# Mutating a minibinder against a radical SAM protein

The target was a radical SAM protein, possibly a single domain of it.

Target sequence: MDGVKVSIKAYTDDIHRYYTGKSNKRVLKNFKRIYEEGIKLSTETVFIPGCVDVIEIRKIAEFISSVDENIPLRIDAYWPVSCDDWRAPTREEVLSAVKEARKYLNNVSFIAGDESTEGR

Starting minibinder sequence: MSERERELLRVLALLMRLAEEALNDDDDDDDDLDPFGIEYRNEDGDIIEVRPVDSDDGSAIIVIILFASGGRIYYYIYIKRNGEIYKYFYVV

A model of the two together, with the target as the first chain:
């Protein structure tokens, strides 16, 4: 089923501003409003070691679960594209975040950024 | 009207309302839409996309809603400048 996809870059406003230059207040508010209108939602976020790491992904998962534990979340491994200061996570680091998110959400998938099969 | 068409129009109306609310907020802290935006798609290939656009000098906040359906592309353009909101509509 098609629907609205929302990228939740971070739950913690300071991290969201650091990563994107923007507050996340409207993203989080609009997410709830779209859900309340009965529109199907899915979400994605990027695992960035040292930034949007396991603790932050737990907070994202808790937020999504507070709305509906059945809303899908996909966790993508960060992939540096050039002169970035951030490194790519290992598959094991991504799986640790997936395990943490699955404590709160029924539908967590991932893309690890290596040649391995993406998880459900 | 089909259920899918009814949902499409409902989503469009919602996203337009959210864009107007973001622009009417008197708080000038960057409380606008996430730069990656919000995107709706369905199996018929209809698309609704909300694009925040920065002006070169920061003098205006621009939000574009692209609605692609039925072989036509509709643009709903909101420009906030000096505290006033201007609305434009364009069809391709």

All structures and binding outcomes described here were computed, and none was measured in an experiment.

## Step 1: R17K, E21K, D32E and F36L

Together, R17K, E21K, D32E and F36L were predicted to be deleterious relative to the starting design, which remained the template. In the binder's first helix, R17 had formed a salt bridge with target E37, and E21 another with target R33. In the following loop, D32 had paired with target K22, while F36 only grazed target K9.

The variant could not be placed reliably on the target. E21K is a plausible cause, since it replaced an attraction to target R33 with a likely repulsion, but the four effects could not be separated.

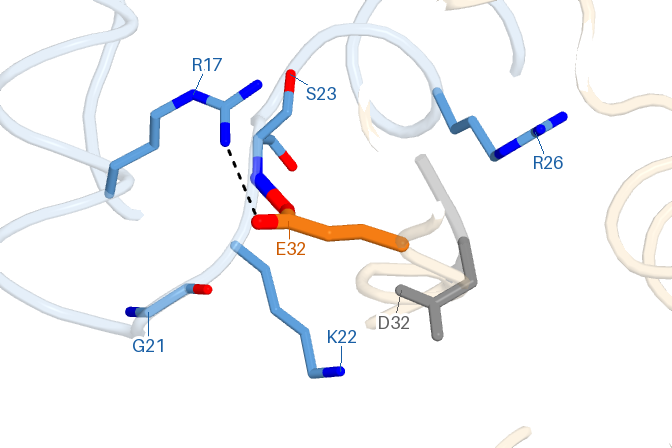
Binder mutation D32E near target K22, S23 and R26, with the old side chain in gray, the new one in orange and target residues in blue. Each close-up shows one of several predicted models, with close polar atoms joined by dashes; a bond that most other predictions lack is treated as absent in the text.

## Step 2: D25W

D25W ranked worse than the template and was discarded. Binder D25, in the loop just after the first helix, had rested against target R26 and formed a salt bridge with it. With tryptophan there, no dependable binding mode emerged. An indole ring can stack against arginine, but here it apparently could not replace a small, negatively charged partner.

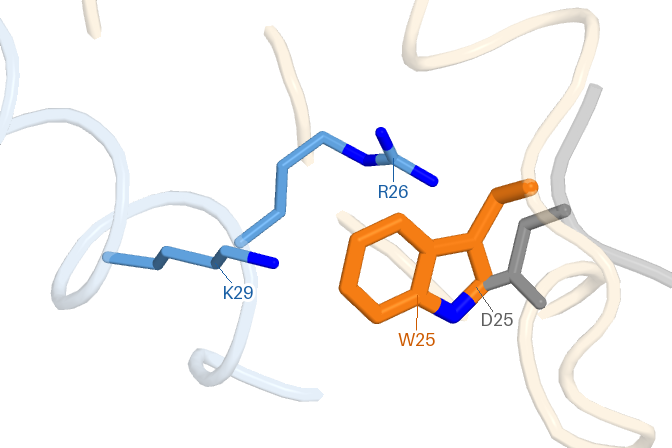
Binder mutation D25W beside target R26 and K29.

## Step 3: L18M

L18M was predicted to be neutral, so leucine stayed. Binder L18 lay against N30 and I34 on a target helix. The longer, more flexible methionine kept these contacts and also reached target R33. Elsewhere, binder R17 lost its salt bridge with target E37, and binder D32 no longer nestled against target K22. The site seemed to accept another nonpolar side chain of similar size, without any net gain.

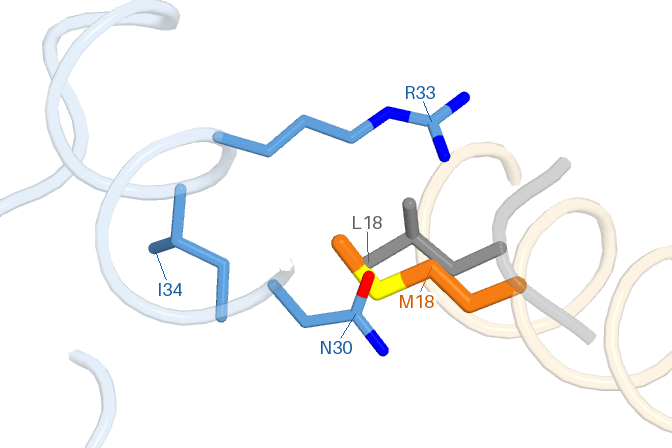
Binder mutation L18M among target N30, R33 and I34.

## Step 4: L18E and R41Y

The pair L18E and R41Y was expected to hurt binding and was not kept. Glutamate introduced a charge where binder L18 had covered the nonpolar target I34. Binder R41, in the first strand, had made a backbone hydrogen bond with target G3. The variant had no trustworthy placement. Burying a carboxylate is generally costly, but this pair alone could not show which mutation mattered.

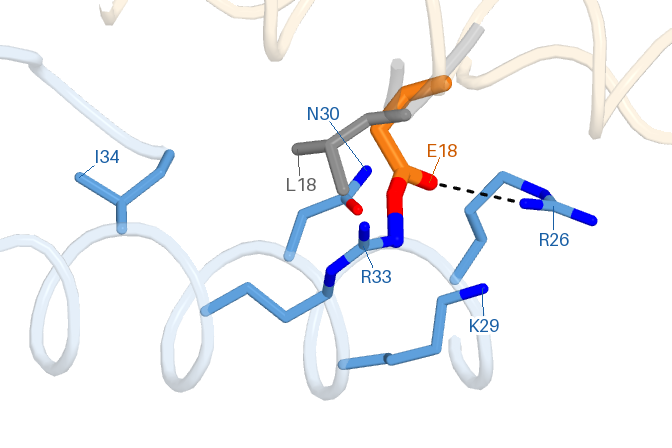
Binder mutation L18E near target N30, R33 and I34.

## Step 5: R41Y

On its own, R41Y also ranked worse, leaving the template unchanged. It was therefore sufficient to cause a loss, and the previous step could not be taken as evidence against L18E. Again the complex was poorly defined. Tyrosine can make the same backbone bond to target G3 as arginine, so the old contact did not explain the result, although a rigid ring may have fitted badly beside the paired strands.

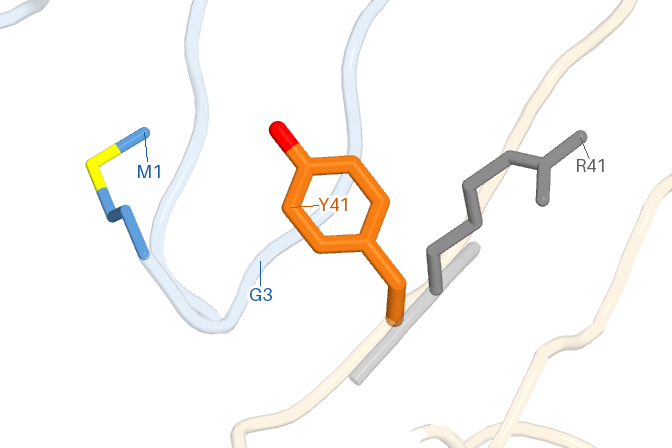
Binder mutation R41Y beside target M1 and G3.

## Step 6: F36G

F36G was predicted to be beneficial, and this variant became the template. The binder's loop phenylalanine had made only marginal contact with target K9, and glycine made similarly slight contact with target S7. Binder R17 also lost its salt bridge with target E37, so the contacts gave no clear reason for the gain. Glycine permits backbone angles that other residues disfavor, which may have eased the loop's approach to the target strand.

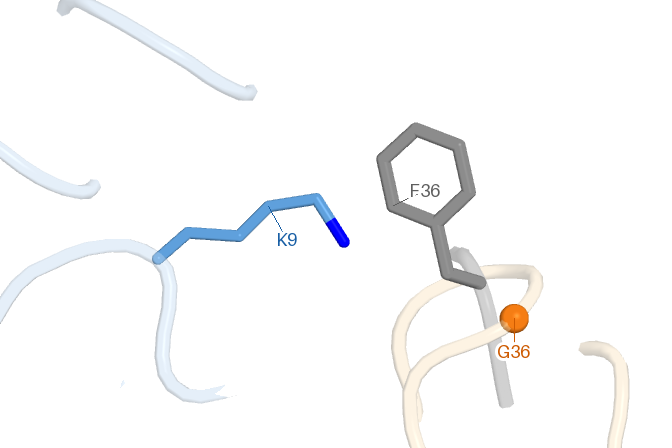
Binder mutation F36G near target K9.

## Step 7: E21P and Y40I

With E21P and Y40I, the design was predicted to bind far more weakly, and both were dropped. Binder E21 had paired with target R33, and binder Y40, in the first strand, had lain over target G3 and V4. The variant found no convincing position on the target. Proline removed the charge and probably disturbed the helix, while isoleucine offered less flat surface than tyrosine. Either could have contributed.

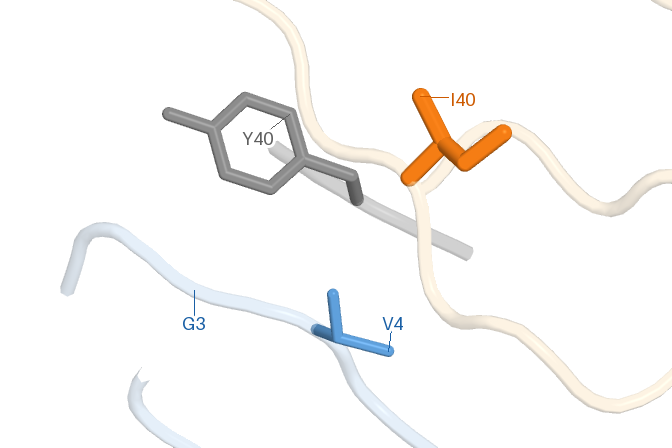
Binder mutation Y40I beside target G3 and V4, with the variant laid onto the earlier design's pose.

## Step 8: R41S and E43A

The combination of R41S and E43A ranked better and was carried forward. Serine preserved the backbone hydrogen bond from binder position 41 to target G3. In the loop beyond the strand, alanine kept the backbone hydrogen bond to target D2 but removed a negative charge that had sat close to that aspartate. Elsewhere, binder R10 gained a salt bridge with target E37, and binder D34 settled against target V27.

Relief of repulsion is a reasonable interpretation, though neither mutation was tested alone. Because both bonds used the binder's backbone, the side chains could shrink without sacrificing them.

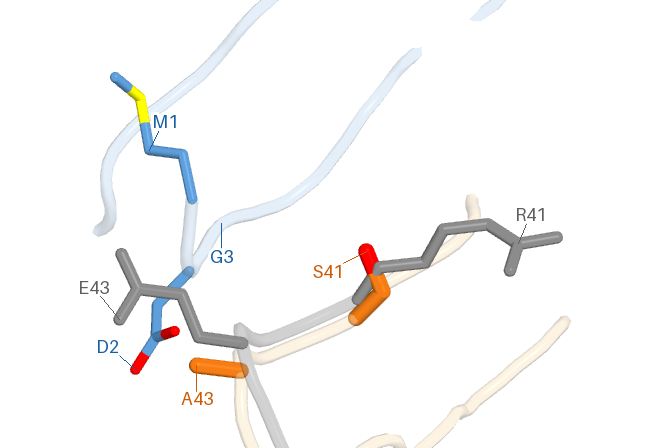
Binder mutations R41S and E43A beside target M1, D2 and G3.

## Step 9: Y40Q

Y40Q was predicted to be strongly deleterious, and tyrosine was retained. Without the binder's ring over target G3 and V4, the complex could not be modelled with confidence. Glycine has no side chain, so it leaves the strand exposed for a broad ring to cover. Flexible, polar glutamine presumably could not do this, and the same loss of ring surface may have contributed when isoleucine was tried in step 7.

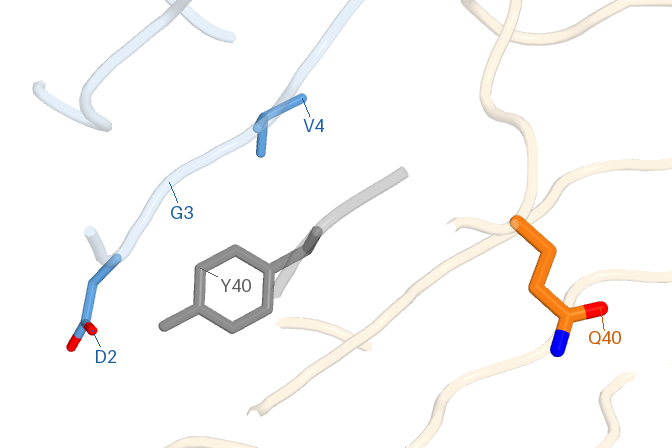
Binder mutation Y40Q near target D2, G3 and V4, with the variant laid onto the earlier design's pose.

## Step 10: R4Q, E7D, L18K and I38V

The set R4Q, E7D, L18K and I38V ranked far worse and was rejected. In the template's first helix, R4 had formed a salt bridge with target D2, E7 had sat near that same negative charge, and L18 had touched target N30, R33 and I34. Binder I38, in the loop, had also leaned on target I34.

No reliable complex was obtained. The mutations removed a charge pair, placed lysine beside the positive target R33 and trimmed the nonpolar cover of target I34. These costs may have added up, but none was isolated.

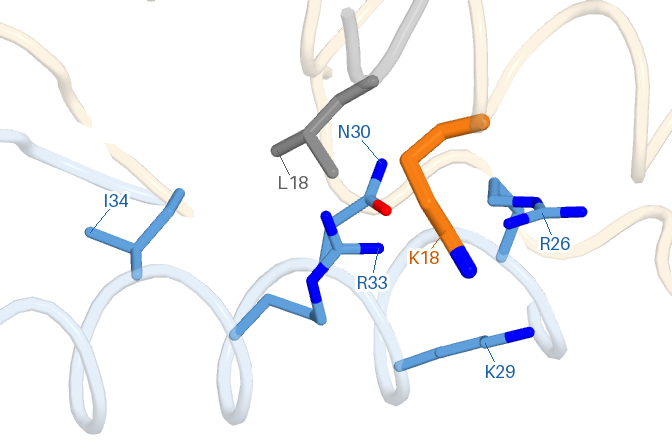
Binder mutation L18K near target N30, R33 and I34, with the variant laid onto the earlier design's pose.

## Step 11: E21D, L33I, S41R and D54P

Weaker binding was predicted for E21D, L33I, S41R and D54P together, so the template stood. The shorter aspartate at binder position 21 lost the salt bridge to target R33 and only brushed target R26. Proline at loop position 54 gave up the salt bridge to target K22. Binder I33 remained peripheral, near target K22 and R26, and R41 kept the backbone bond to target G3.

New contacts, from binder I38 to target N30 and from binder E39 to target K5, did not rescue the design. The lost charge pairs seem the likeliest explanation.

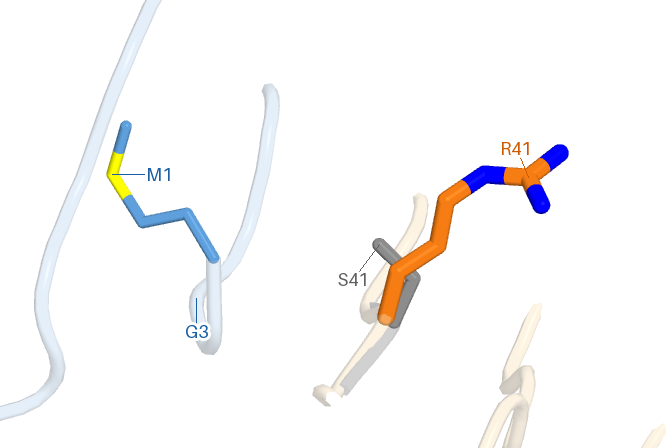
Binder mutation S41R beside target M1 and G3.

## Step 12: L15F, R17E, L33I and P35F

L15F, R17E, L33I and P35F were jointly expected to help, and they entered the template. In the binder helix, L15 had scarcely reached target I34, whereas the larger F15 rested against target V4. Binder R17 had faced the like charge of target R33, and E17 turned this repulsion into a salt bridge. In the loop, I33 made only light contact with target K22 and R26, as did F35 with target R26, V27 and N30.

The surroundings also adjusted. Binder L14 reached target R33, and binder D34 formed a hydrogen bond with target H16. The backbone bond to target S7 moved from binder G37 to G36, while binder L18 lost contact with target I34. The charge reversal and the new aromatic contact are attractive explanations, but the gain belonged to the whole set.

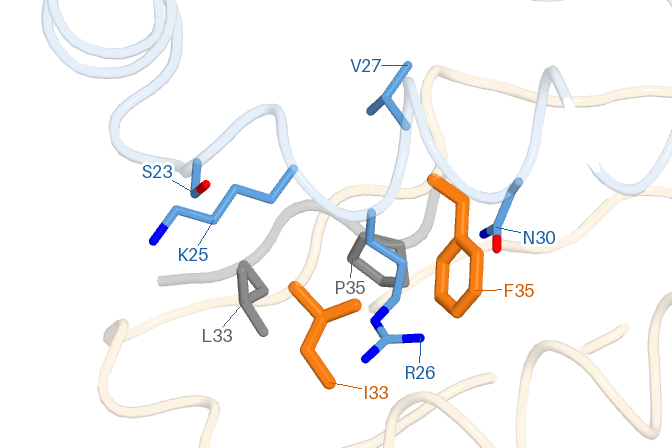
Binder mutations L33I and P35F near target R26, V27 and N30.

## Step 13: E3A

E3A left the ranking essentially unchanged and was not adopted. Neither glutamate nor alanine at this position near the start of the binder helix made steady contact with the target, consistent with a side chain outside the interface.

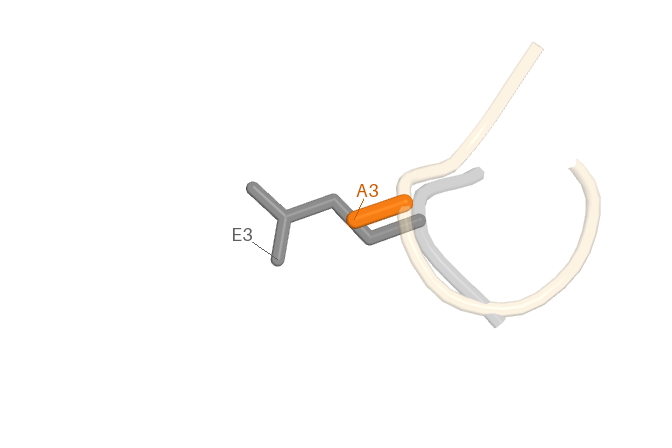
Binder mutation E3A, with no target residue close enough to be drawn.

## Step 14: L14A, F15V, E39K and Y40D

A large loss was predicted for L14A, F15V, E39K and Y40D, and none was kept. Binder L14 had lain against target R33, I34 and E37, F15 against target V4, and Y40 over target G3 and V4. Binder E39 had shared a backbone bond with target K5.

The variant's position on the target was uncertain. It had lost nonpolar bulk from both helix and strand, and its new lysine may have repelled target K5. Given step 9, removing the tyrosine might have been enough by itself.

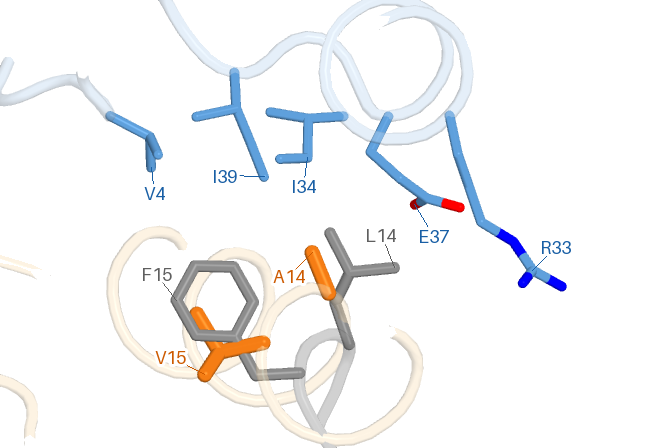
Binder mutations L14A and F15V near target V4, R33, I34, E37 and I39.

## Step 15: L18V and D34E

L18V with D34E ranked far worse, and the template was retained. Valine kept the contact between binder position 18 and target N30. In the loop, binder D34 had hydrogen-bonded to target H16 and fitted against target H16, K22 and V27. The longer glutamate kept only the K22 contact and formed a salt bridge with target K9 instead, while binder D25 moved against target R26.

A new salt bridge thus did not guarantee improvement. The snug fit of aspartate may have been worth more, although valine, which is less favorable in helices than leucine, could share the blame.

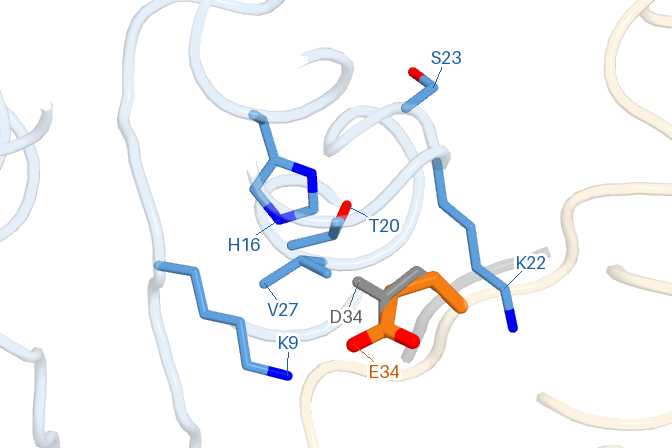
Binder mutation D34E among target K9, H16, K22 and V27.

## Step 16: A22Y

A22Y was predicted to be neutral, so alanine remained. Binder A22, near the end of the helix, had sat against target R26, which the larger tyrosine only skimmed. Binder L18 regained contact with target I34, and binder D32 and D34 made backbone bonds with target S23. However, binder R10 lost its bonds to target E37, and binder G36 lost its backbone bond to target S7. The gains and losses apparently balanced.

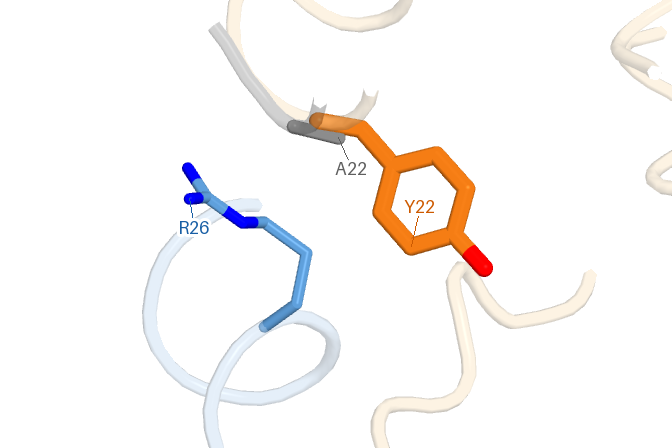
Binder mutation A22Y beside target R26.

## The final design

The best design was the template from step 12, carrying L15F, R17E, L33I, P35F, F36G, R41S and E43A. It ranked far better than the starting design, and its interface was predicted with confidence.

Final sequence: MSERERELLRVLALFMELAEEALNDDDDDDDDIDFGGIEYSNADGDIIEVRPVDSDDGSAIIVIILFASGGRIYYYIYIKRNGEIYKYFYVV

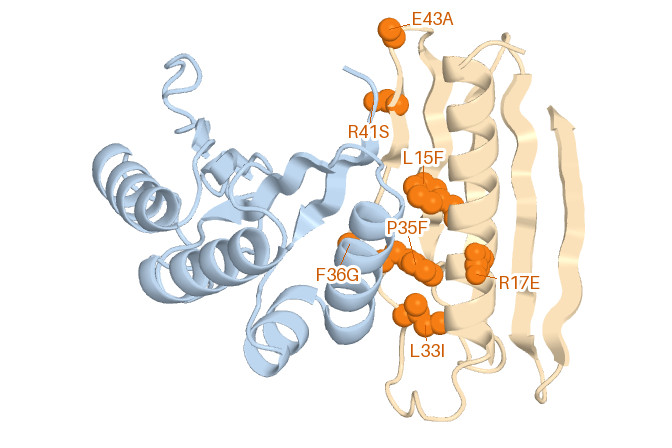
The final complex, with the target in pale blue, the binder in pale orange and the side chains that differ from the start as orange spheres.

## What this target wants from a binder

The predictions favored a binder that paired with the target's N-terminal strand, using the backbone of binder G36, E39, S41 and A43 to bond with target S7, K5, G3 and D2, respectively. Single mutations supported tyrosine at binder position 40, over target G3 and V4, and glycine rather than phenylalanine at 36. Small, uncharged residues at 41 and 43 were favored as a pair.

In the best model, nonpolar binder residues V11, L14, F15 and I38 covered a patch formed by target V4, V6, I34 and I39. Binder L18 lay beside target N30, at a position that had also tolerated methionine. Complementary charges surrounded this patch: binder E17 and E21 faced target R33, binder D25 faced target R26, and binder D54 faced target K22, while binder R4 and R10 met target D2 and E37. Binder D34 fitted against target H16, K22 and V27.

The predictions argued most directly against losing the ring at binder position 40, or introducing tryptophan at 25 or tyrosine at 41. Less certainly, because the mutations came in groups, they disfavored shrinking the nonpolar side chains, placing positive charge opposite target R33, and changing the length of the acidic side chains at binder positions 21 and 34.